# Mutations in a minibinder against YjhB

The target is the NUDIX-family ADP-ribose pyrophosphatase YjhB from Thiohalorhabdus denitrificans.

Target sequence: MNRKTTSARKEDPVPRPGVLAVVWKEDRVLLVQRRDPPQPGYWGFPGGRLEWGETILEAARRELREETGVDALPREAFGAVDVHDRDEAGNLRYHYALIAVRLDYREGIPRAGDDALAADWFAPRALPEPLSPGVGELLRRSRELRRPAADQAAMDPAHHPDRDGE

Starting binder sequence: HISEEDIDLNDDDGGGEGGSQRRELIKFYKLIRDALRRAERSLQELLDSGDDSEEARQYIENLKRRIEFYKEFLQELAKKIKQ

In silico complex, binder last:
Amino acid sequence: MNRKTTSARKEDPVPRPGVLAVVWKEDRVLLVQRRDPPQPGYWGFPGGRLEWGETILEAARRELREETGVDALPREAFGAVDVHDRDEAGNLRYHYALIAVRLDYREGIPRAGDDALAADWFAPRALPEPLSPGVGELLRRSRELRRPAADQAAMDPAHHPDRDGE
Amino acid sequence: HISEEDIDLNDDDGGGEGGSQRRELIKFYKLIRDALRRAERSLQELLDSGDDSEEARQYIENLKRRIEFYKEFLQELAKKIKQ
């Protein structure tokens, strides 16, 4: 049963939850160019709607893979963005509440999926144009939250297999 | 194939349902055209830099694919604008 189809006939629209996937590989961030309204042609983070039963972290990883072919390990939610889509008369057609999730790159070469026009890595000093509103702030915040997790993992080699013994 | 000279990108028929859709298509066309121009400049800069790293090669290949896609996509948009 699909409640979304039934809900489309209701008088009271509701905000729709979704996620943005923020992924760094070295000094570059992954962005996609939107195909569909609102703002087709704008660059932003991969993302999409939360599916029934998914956690926010699971949704971010799934959307990242679907839109770009990239796989990454989700770490934390760190922000939220409202997206309002209005018609020409100014009436609100959609309201998305998107949770921004930071992920650490694992594997894959970016390739636009069916929902995007393009996907690629961009240096912060050479971001593509035009950008969706809020991308710059989320990018800055995600960069500040990055830890050299590889450094911490490398500093933990004193862990011995015998201690993991059964 | 349809070029920019084959369509009037400044044509605004003053509204109506057909006019609103056409205006949005033209806006989208211009955004992708600008994206194409930026991608072409970026490709040329990378080629001129002489960076022969594997990372640069991968980025160059991705840019070339994106440029070809934009050219094809602009043709599809131009067809819709002419209809």
């Amino acid at each position: 049963m699909n409640r979304k189809t039934t809900s489309a006939r209701k008088e009271d629209p509701v905000p729709r939850p979704g996620v943005l996937a923020v992924v760094w590989k070295e000094d570059r961030v992954l962005l996609v160019q939107r195909r569909d309204p609102p703002q087709p042609g704008y660059w932003g983070f991969p993302g999409g709607r939360l599916e029934w039963g998914e956690t926010i972290l699971e949704a971010a990883r799934r959307e990242l893979r679907e839109e770009t072919g990239v796989d990454a390990l989700p770490r934390e939610a760190f922000g939220a963005v409202d997206v309002h889509d209005r018609d020409e008369a100014g009436n609100l057609r959609y309201h998305y509440a998107l949770i921004a999730v930071r992920l650490d790159y694992r594997e894959g070469i970016p390739r636009a999926g069916d929902d995007a026009l393009a996907a690629d890595w961009f240096a912060p000093r050479a971001l593509p144009e035009p950008l969706s509103p809020g991308v710059g702030e989320l990018l800055r915040r995600s960069r500040e939250l990055r830890r050299p997790a590889a450094d911490q993992a490398a500093m933990d080699p004193a862990h011995h297999p015998d201690r993991d013994g059964e | 194939h349809i070029s920019e000279e084959d369509i009037d990108l400044n044509d605004d028929d003053g509204g109506g349902e057909g006019g609103s859709q056409r205006r949005e298509l033209i806006k989208f066309y211009k955004l992708i055209r600008d994206a194409l121009r930026r991608a072409e400049r970026s490709l040329q800069e990378l080629l001129d830099s002489g960076d022969d790293s594997e990372e640069a090669r991968q980025y160059i290949e991705n840019l070339k694919r994106r440029i070809e896609f934009y050219k094809e996509f602009l043709q599809e948009l131009a067809k819709k604008i002419k209809q």

All structures and binding outcomes described here are computational predictions, and none comes from an assay.

## Helix 2 and the target strand around Asp120

Incorporating Phe73→Lys is predicted to reduce affinity. In the starting binder, which serves as the first working design, Phe73 on helix 2 rests against target Leu117. The variant cannot be placed reliably on the target, possibly because a flexible, charged lysine makes a poor partner for leucine.

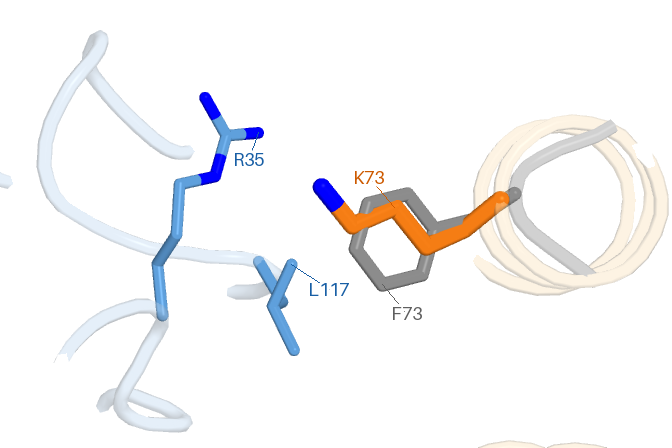
Phe73→Lys overlaid on the working design's pose, with the old side chain in gray, the new one in orange and target Arg35 and Leu117 in blue. In every panel, a dashed line is a polar contact in that particular model; a bond that most other predictions lack is treated as absent in the text.

Carrying Asn62→Ala, the binder is expected to bind far less readily. Asn62 lies against target Asp120 and hydrogen-bonds to it and to the backbone of target Ala119. No dependable complex emerges with alanine, whose methyl group can make neither bond.

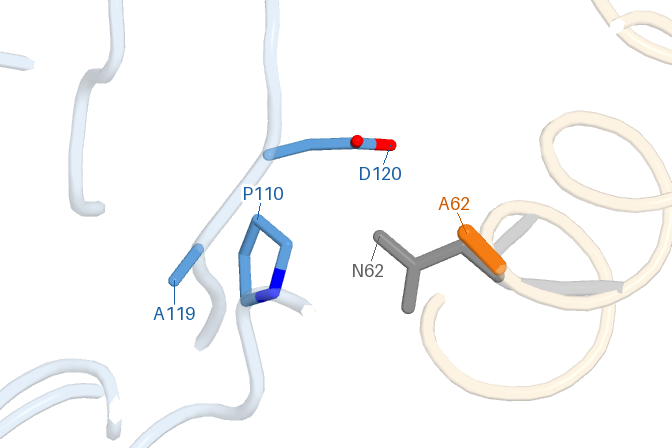
Asn62→Ala overlaid near target Pro110, Ala119 and Asp120.

With Arg66→Ile applied, predicted binding is greatly reduced. Arg66 leans on target Trp43 and Ala118 and forms a salt bridge with target Asp120. Isoleucine is nonpolar but lacks arginine's reach and charge, which may explain why the variant's placement is uncertain.

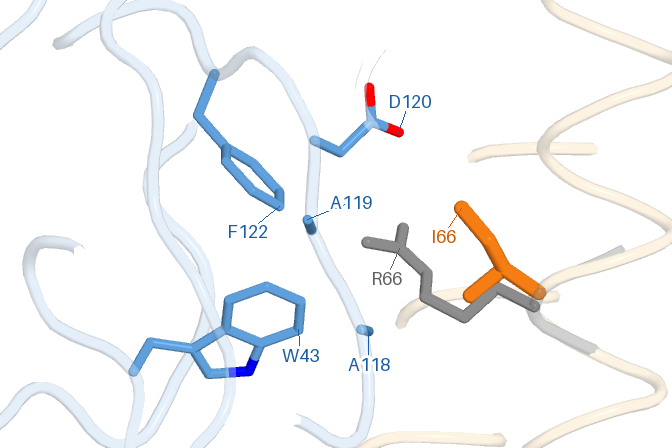
Arg66→Ile overlaid near target Trp43, Ala118 and Asp120.

## Helix 1 and the surface around target Tyr42 and Pro130

Following Leu31→Gln, the binder is predicted to bind much less tightly. Leu31 on helix 1 sits against the rings of target Tyr42 and Pro130. The variant has no well-defined binding mode, plausibly because a polar amide is costly to bury there.

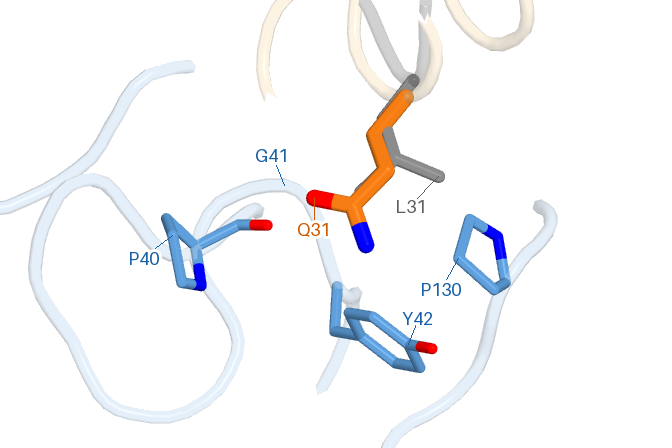
Leu31→Gln overlaid near target Gly41, Tyr42 and Pro130.

If Ala35→Val + Arg38→Lys is introduced, modelled binding is far worse. Ala35 only grazes target Gln33, whereas Arg38 lies along target Glu129 and forms a salt bridge with it. Valine might crowd the site, or lysine might fit less well despite keeping the charge. No reliable complex is obtained, and the two effects cannot be separated.

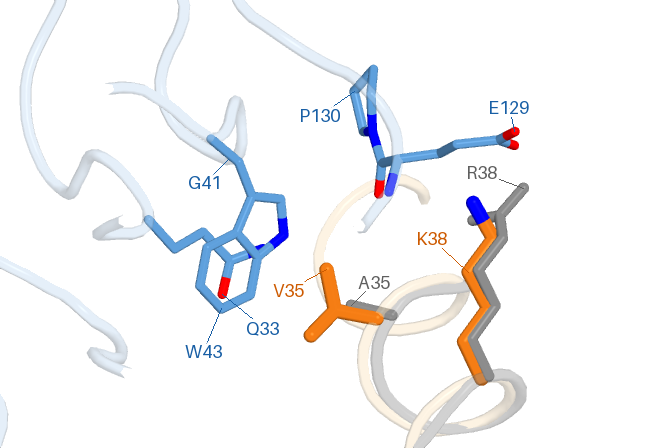
Ala35→Val + Arg38→Lys overlaid near target Gln33, Trp43 and Glu129.

Incorporating Leu31→Asn + Tyr59→Arg sharply lowers predicted affinity. The pair replaces the leucine on target Tyr42 and Pro130 and the helix 2 tyrosine on target Asp120, and leaves the binder's placement unresolved. The result fits a penalty for polarity at binder position 31, although the new arginine may contribute.

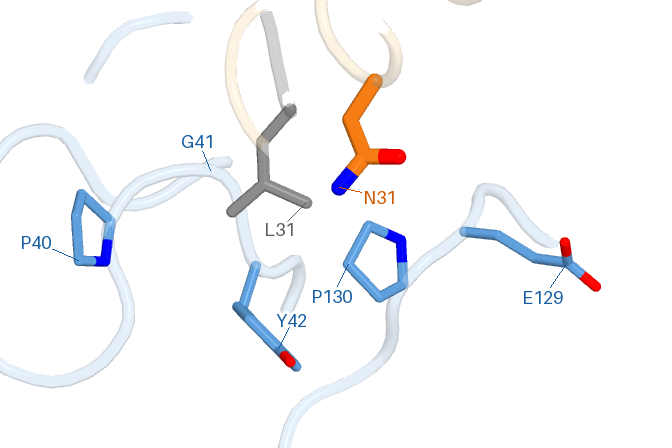
Leu31→Asn beside target Tyr42, Glu129 and Pro130.

Bearing Leu31→Ile, the binder is expected to bind far more readily. Ile31 keeps the contacts with target Tyr42 and Pro130 and adds target Gly41, while binder Arg38 gains a hydrogen bond to the backbone of target Glu129. Isoleucine stays hydrophobic but branches closer to the backbone, a shape that appears to fit this patch more closely. The variant becomes the working design.

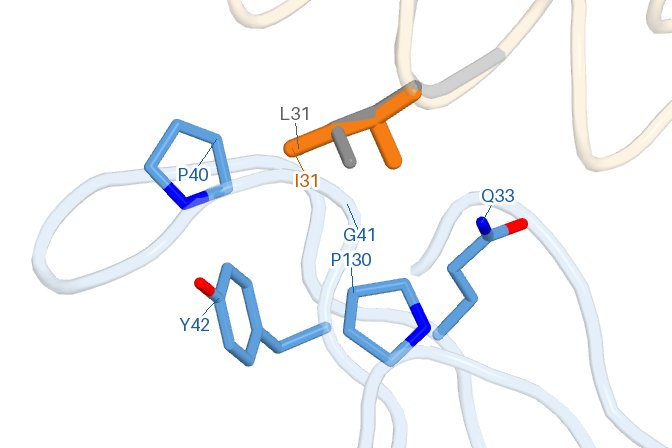
Leu31→Ile beside target Gly41, Tyr42 and Pro130.

With Ile31→Asn + Arg66→Leu applied, computed binding falls steeply. Ile31 covers target Gly41, Tyr42 and Pro130, and Arg66 meets target Trp43 and Ala118; with both replaced, no credible complex is found. Either mutation could be responsible, since each resembles an earlier unfavorable single change.

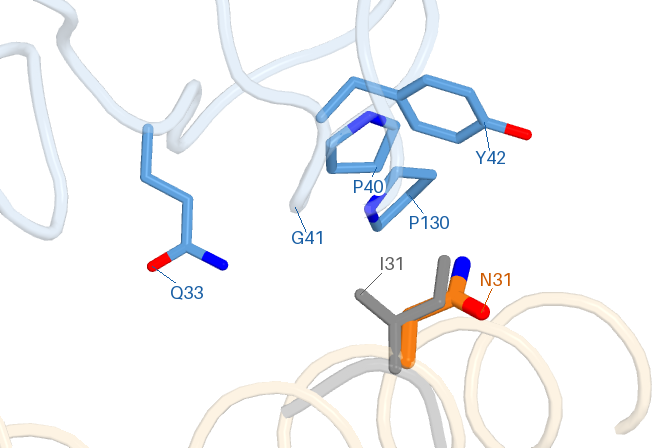
Ile31→Asn overlaid near target Gly41, Tyr42 and Pro130.

## Contacts along target Leu117 to Asp120

Following Ile32→Thr + Phe69→Ile, the binder is predicted to bind much less tightly. Ile32 brushes target Gln33, Gly41 and Leu117, whereas threonine makes no persistent contact. Ile69 still meets target Leu117, though perhaps less fully than the phenyl ring. Elsewhere, binder Arg38 loses its packing and backbone hydrogen bond with target Glu129, and binder Tyr59 leaves target Arg28, suggesting that the pair unsettles both helices.

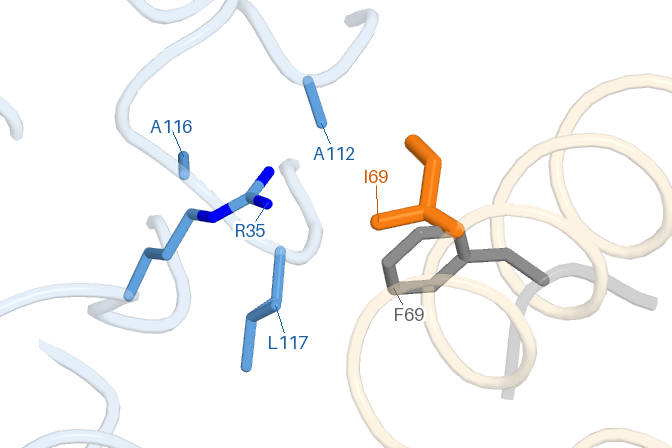
Phe69→Ile beside target Ala112, Ala116 and Leu117.

If Phe28→Trp + Phe69→Tyr is introduced, the binder is expected to bind far worse. Phe28 spans target Pro40, Gly41 and Leu117, but tryptophan settles on target Pro37 and Pro40. Tyr69 only skims target Ala112, Ala116 and Leu117. Binder Tyr59 also moves from target Arg28 and Trp121 to Asp120, and binder Arg38 no longer rests on target Glu129. The larger, more polar rings both cover Leu117 poorly, which is a likely cause.

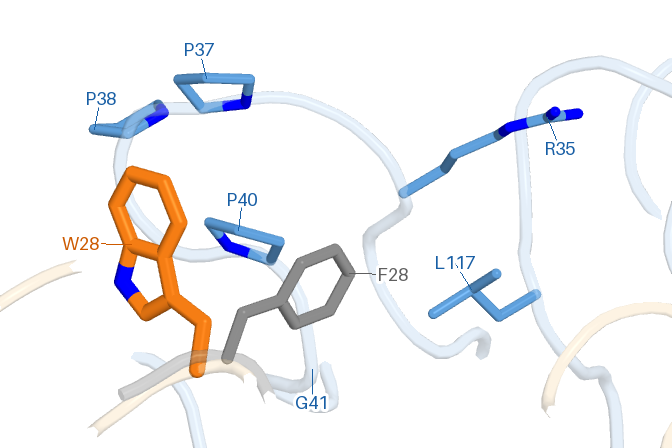
Phe28→Trp beside target Pro37, Pro40, Gly41 and Leu117.

Incorporating Asn62→Phe + Arg66→Phe is predicted to reduce affinity severely. Asn62 hydrogen-bonds to target Asp120, and Arg66 lies against target Trp43 and Ala118. The variant has no trustworthy bound structure, perhaps because two rigid rings add bulk while offering the aspartate no polar partner.

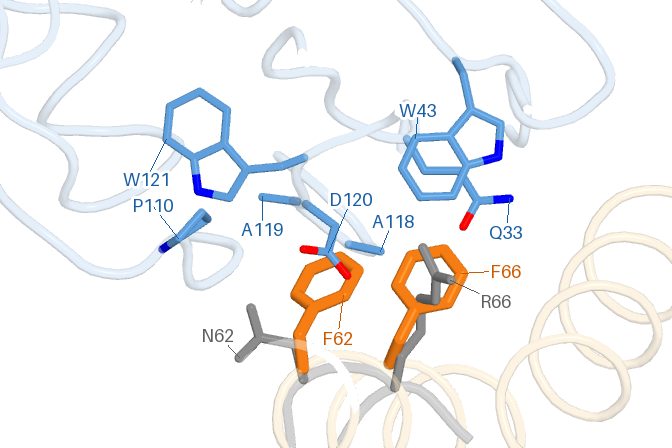
Asn62→Phe + Arg66→Phe overlaid near target Trp43, Ala118 and Asp120.

## The target loops at Glu88 and Glu129

Carrying Ser20→Asn + Phe73→Leu, the binder is expected to bind less readily. Ser20 hydrogen-bonds to target Glu88, which asparagine hardly contacts, and leucine fails to hold the contact of Phe73 with target Leu117. Binder Arg38 also loses its hydrogen bond to the target Glu129 backbone. A new salt bridge from binder Glu55 to target Lys25 and contact between binder Tyr59 and target Asp120 apparently do not compensate.

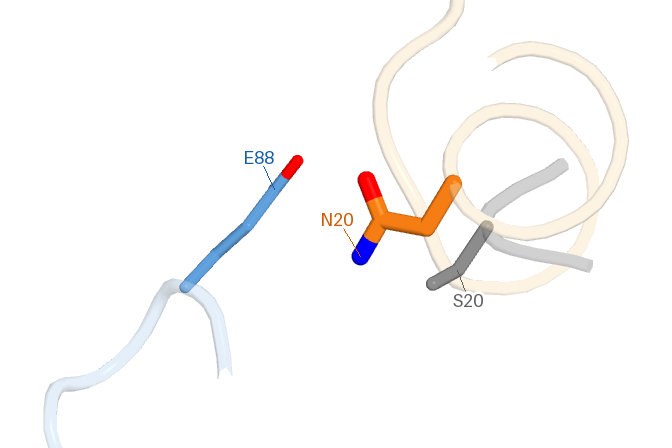
Ser20→Asn beside target Glu88.

With Arg38→Phe + Glu55→Asp applied, predicted binding is enhanced. Binder position 38 trades its packing and hydrogen bond at target Glu129 for contact with target Leu127 and Pro128, nonpolar partners suited to a phenyl ring. Asp55 on helix 2 remains near the like-charged target Glu26 but forms a salt bridge with target Lys25. Either change may account for the gain, and both join Ile31 in the working design.

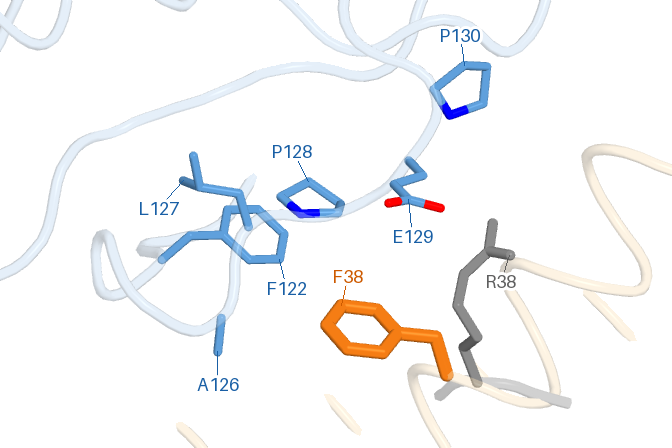
Arg38→Phe beside target Leu127, Pro128 and Glu129.

## Helix 1 and target Pro40 to Tyr42

Following Lys27→Phe, the binder is predicted to bind much less tightly. Both side chains make only glancing contact with target Tyr42, so the contacts do not explain the loss.

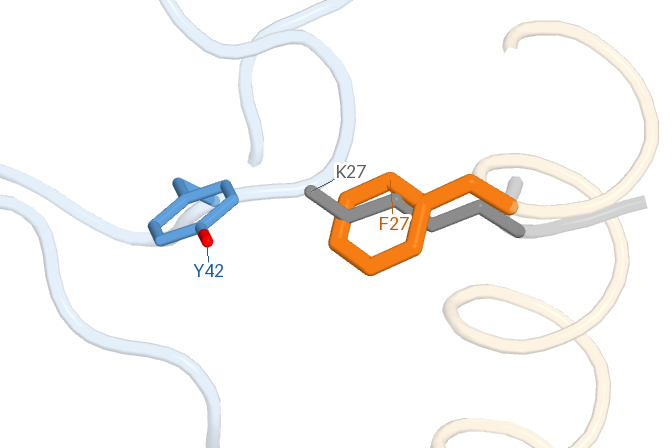
Lys27→Phe beside target Tyr42.

If Phe28→Gln + Glu72→Ala is introduced, modelled binding is far worse. Phe28 covers target Pro40, Gly41 and Leu117, while Glu72 has no lasting contact with the target. The variant cannot be positioned with confidence. Loss of the ring is the likelier cause, although the trial does not isolate it.

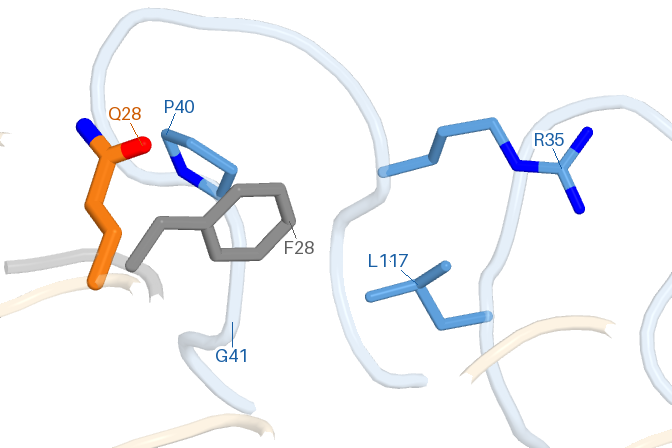
Phe28→Gln beside target Pro40, Gly41 and Leu117.

Incorporating Phe28→Gln + Ser42→Lys greatly lowers predicted affinity. Gln28 retains only target Pro40, while Lys42 forms a salt bridge with target Asp120 where serine has no stable partner. The binder shifts: its Tyr59 packs against and hydrogen-bonds to target Asp120, and its Asn62 bonds to the backbone of target Pro110. However, binder Ile31 leaves target Tyr42, and binder Phe38 leaves target Leu127 and Pro128. The added polar contacts seem unable to replace this nonpolar packing.

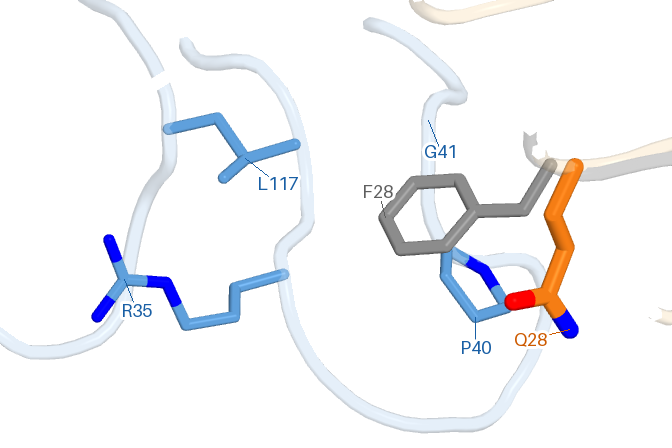
Phe28→Gln beside target Arg35, Pro40, Gly41 and Leu117.

## The whole interface

The best design overall carries Leu31→Ile + Arg38→Phe + Glu55→Asp. It is predicted to bind far better than the starting binder, and its interface is modelled with confidence.

Final binder sequence: HISEEDIDLNDDDGGGEGGSQRRELIKFYKIIRDALRFAERSLQELLDSGDDSEDARQYIENLKRRIEFYKEFLQELAKKIKQ

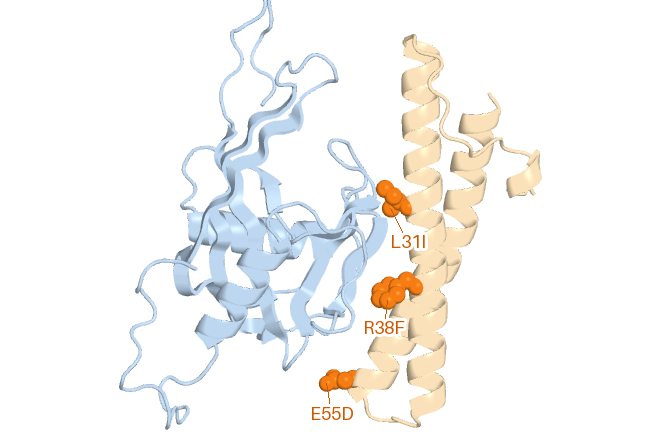
The final complex, with the target in pale blue, the binder in pale orange and the mutated side chains Ile31, Phe38 and Asp55 as orange spheres.

On helix 1, the predictions favor closely fitted hydrophobic side chains. The clearest case is isoleucine at position 31, against target Gly41, Tyr42 and Pro130. Binder Phe28 covers target Pro40 and Gly41 and joins Phe69 and Phe73 of helix 2 around target Leu117. Binder Phe38 on target Leu127 and Pro128 is favored in combination with binder Asp55 near target Lys25.

On helix 2, they also favor a long, positive Arg66 for target Trp43, Ala118 and Asp120, and a small, polar Asn62, although its initial hydrogen bonds are not evident in the final model. Binder Tyr59 rests on target Arg28 and Trp121. Binder Arg23, Gln58 and Tyr70 meet target Glu88, Ile109 and Gln33, respectively, but no trial tests them.

The predictions argue against polar amides at binder positions 28 and 31, replacing the phenylalanines around target Leu117, nonpolar substitutes for binder Asn62 or Arg66, and phenylalanine at binder position 27. Several of these cautions, including those at positions 28 and 69, rest only on paired mutations. Overall, they favor preserving the nonpolar packing over gaining a salt bridge at its expense.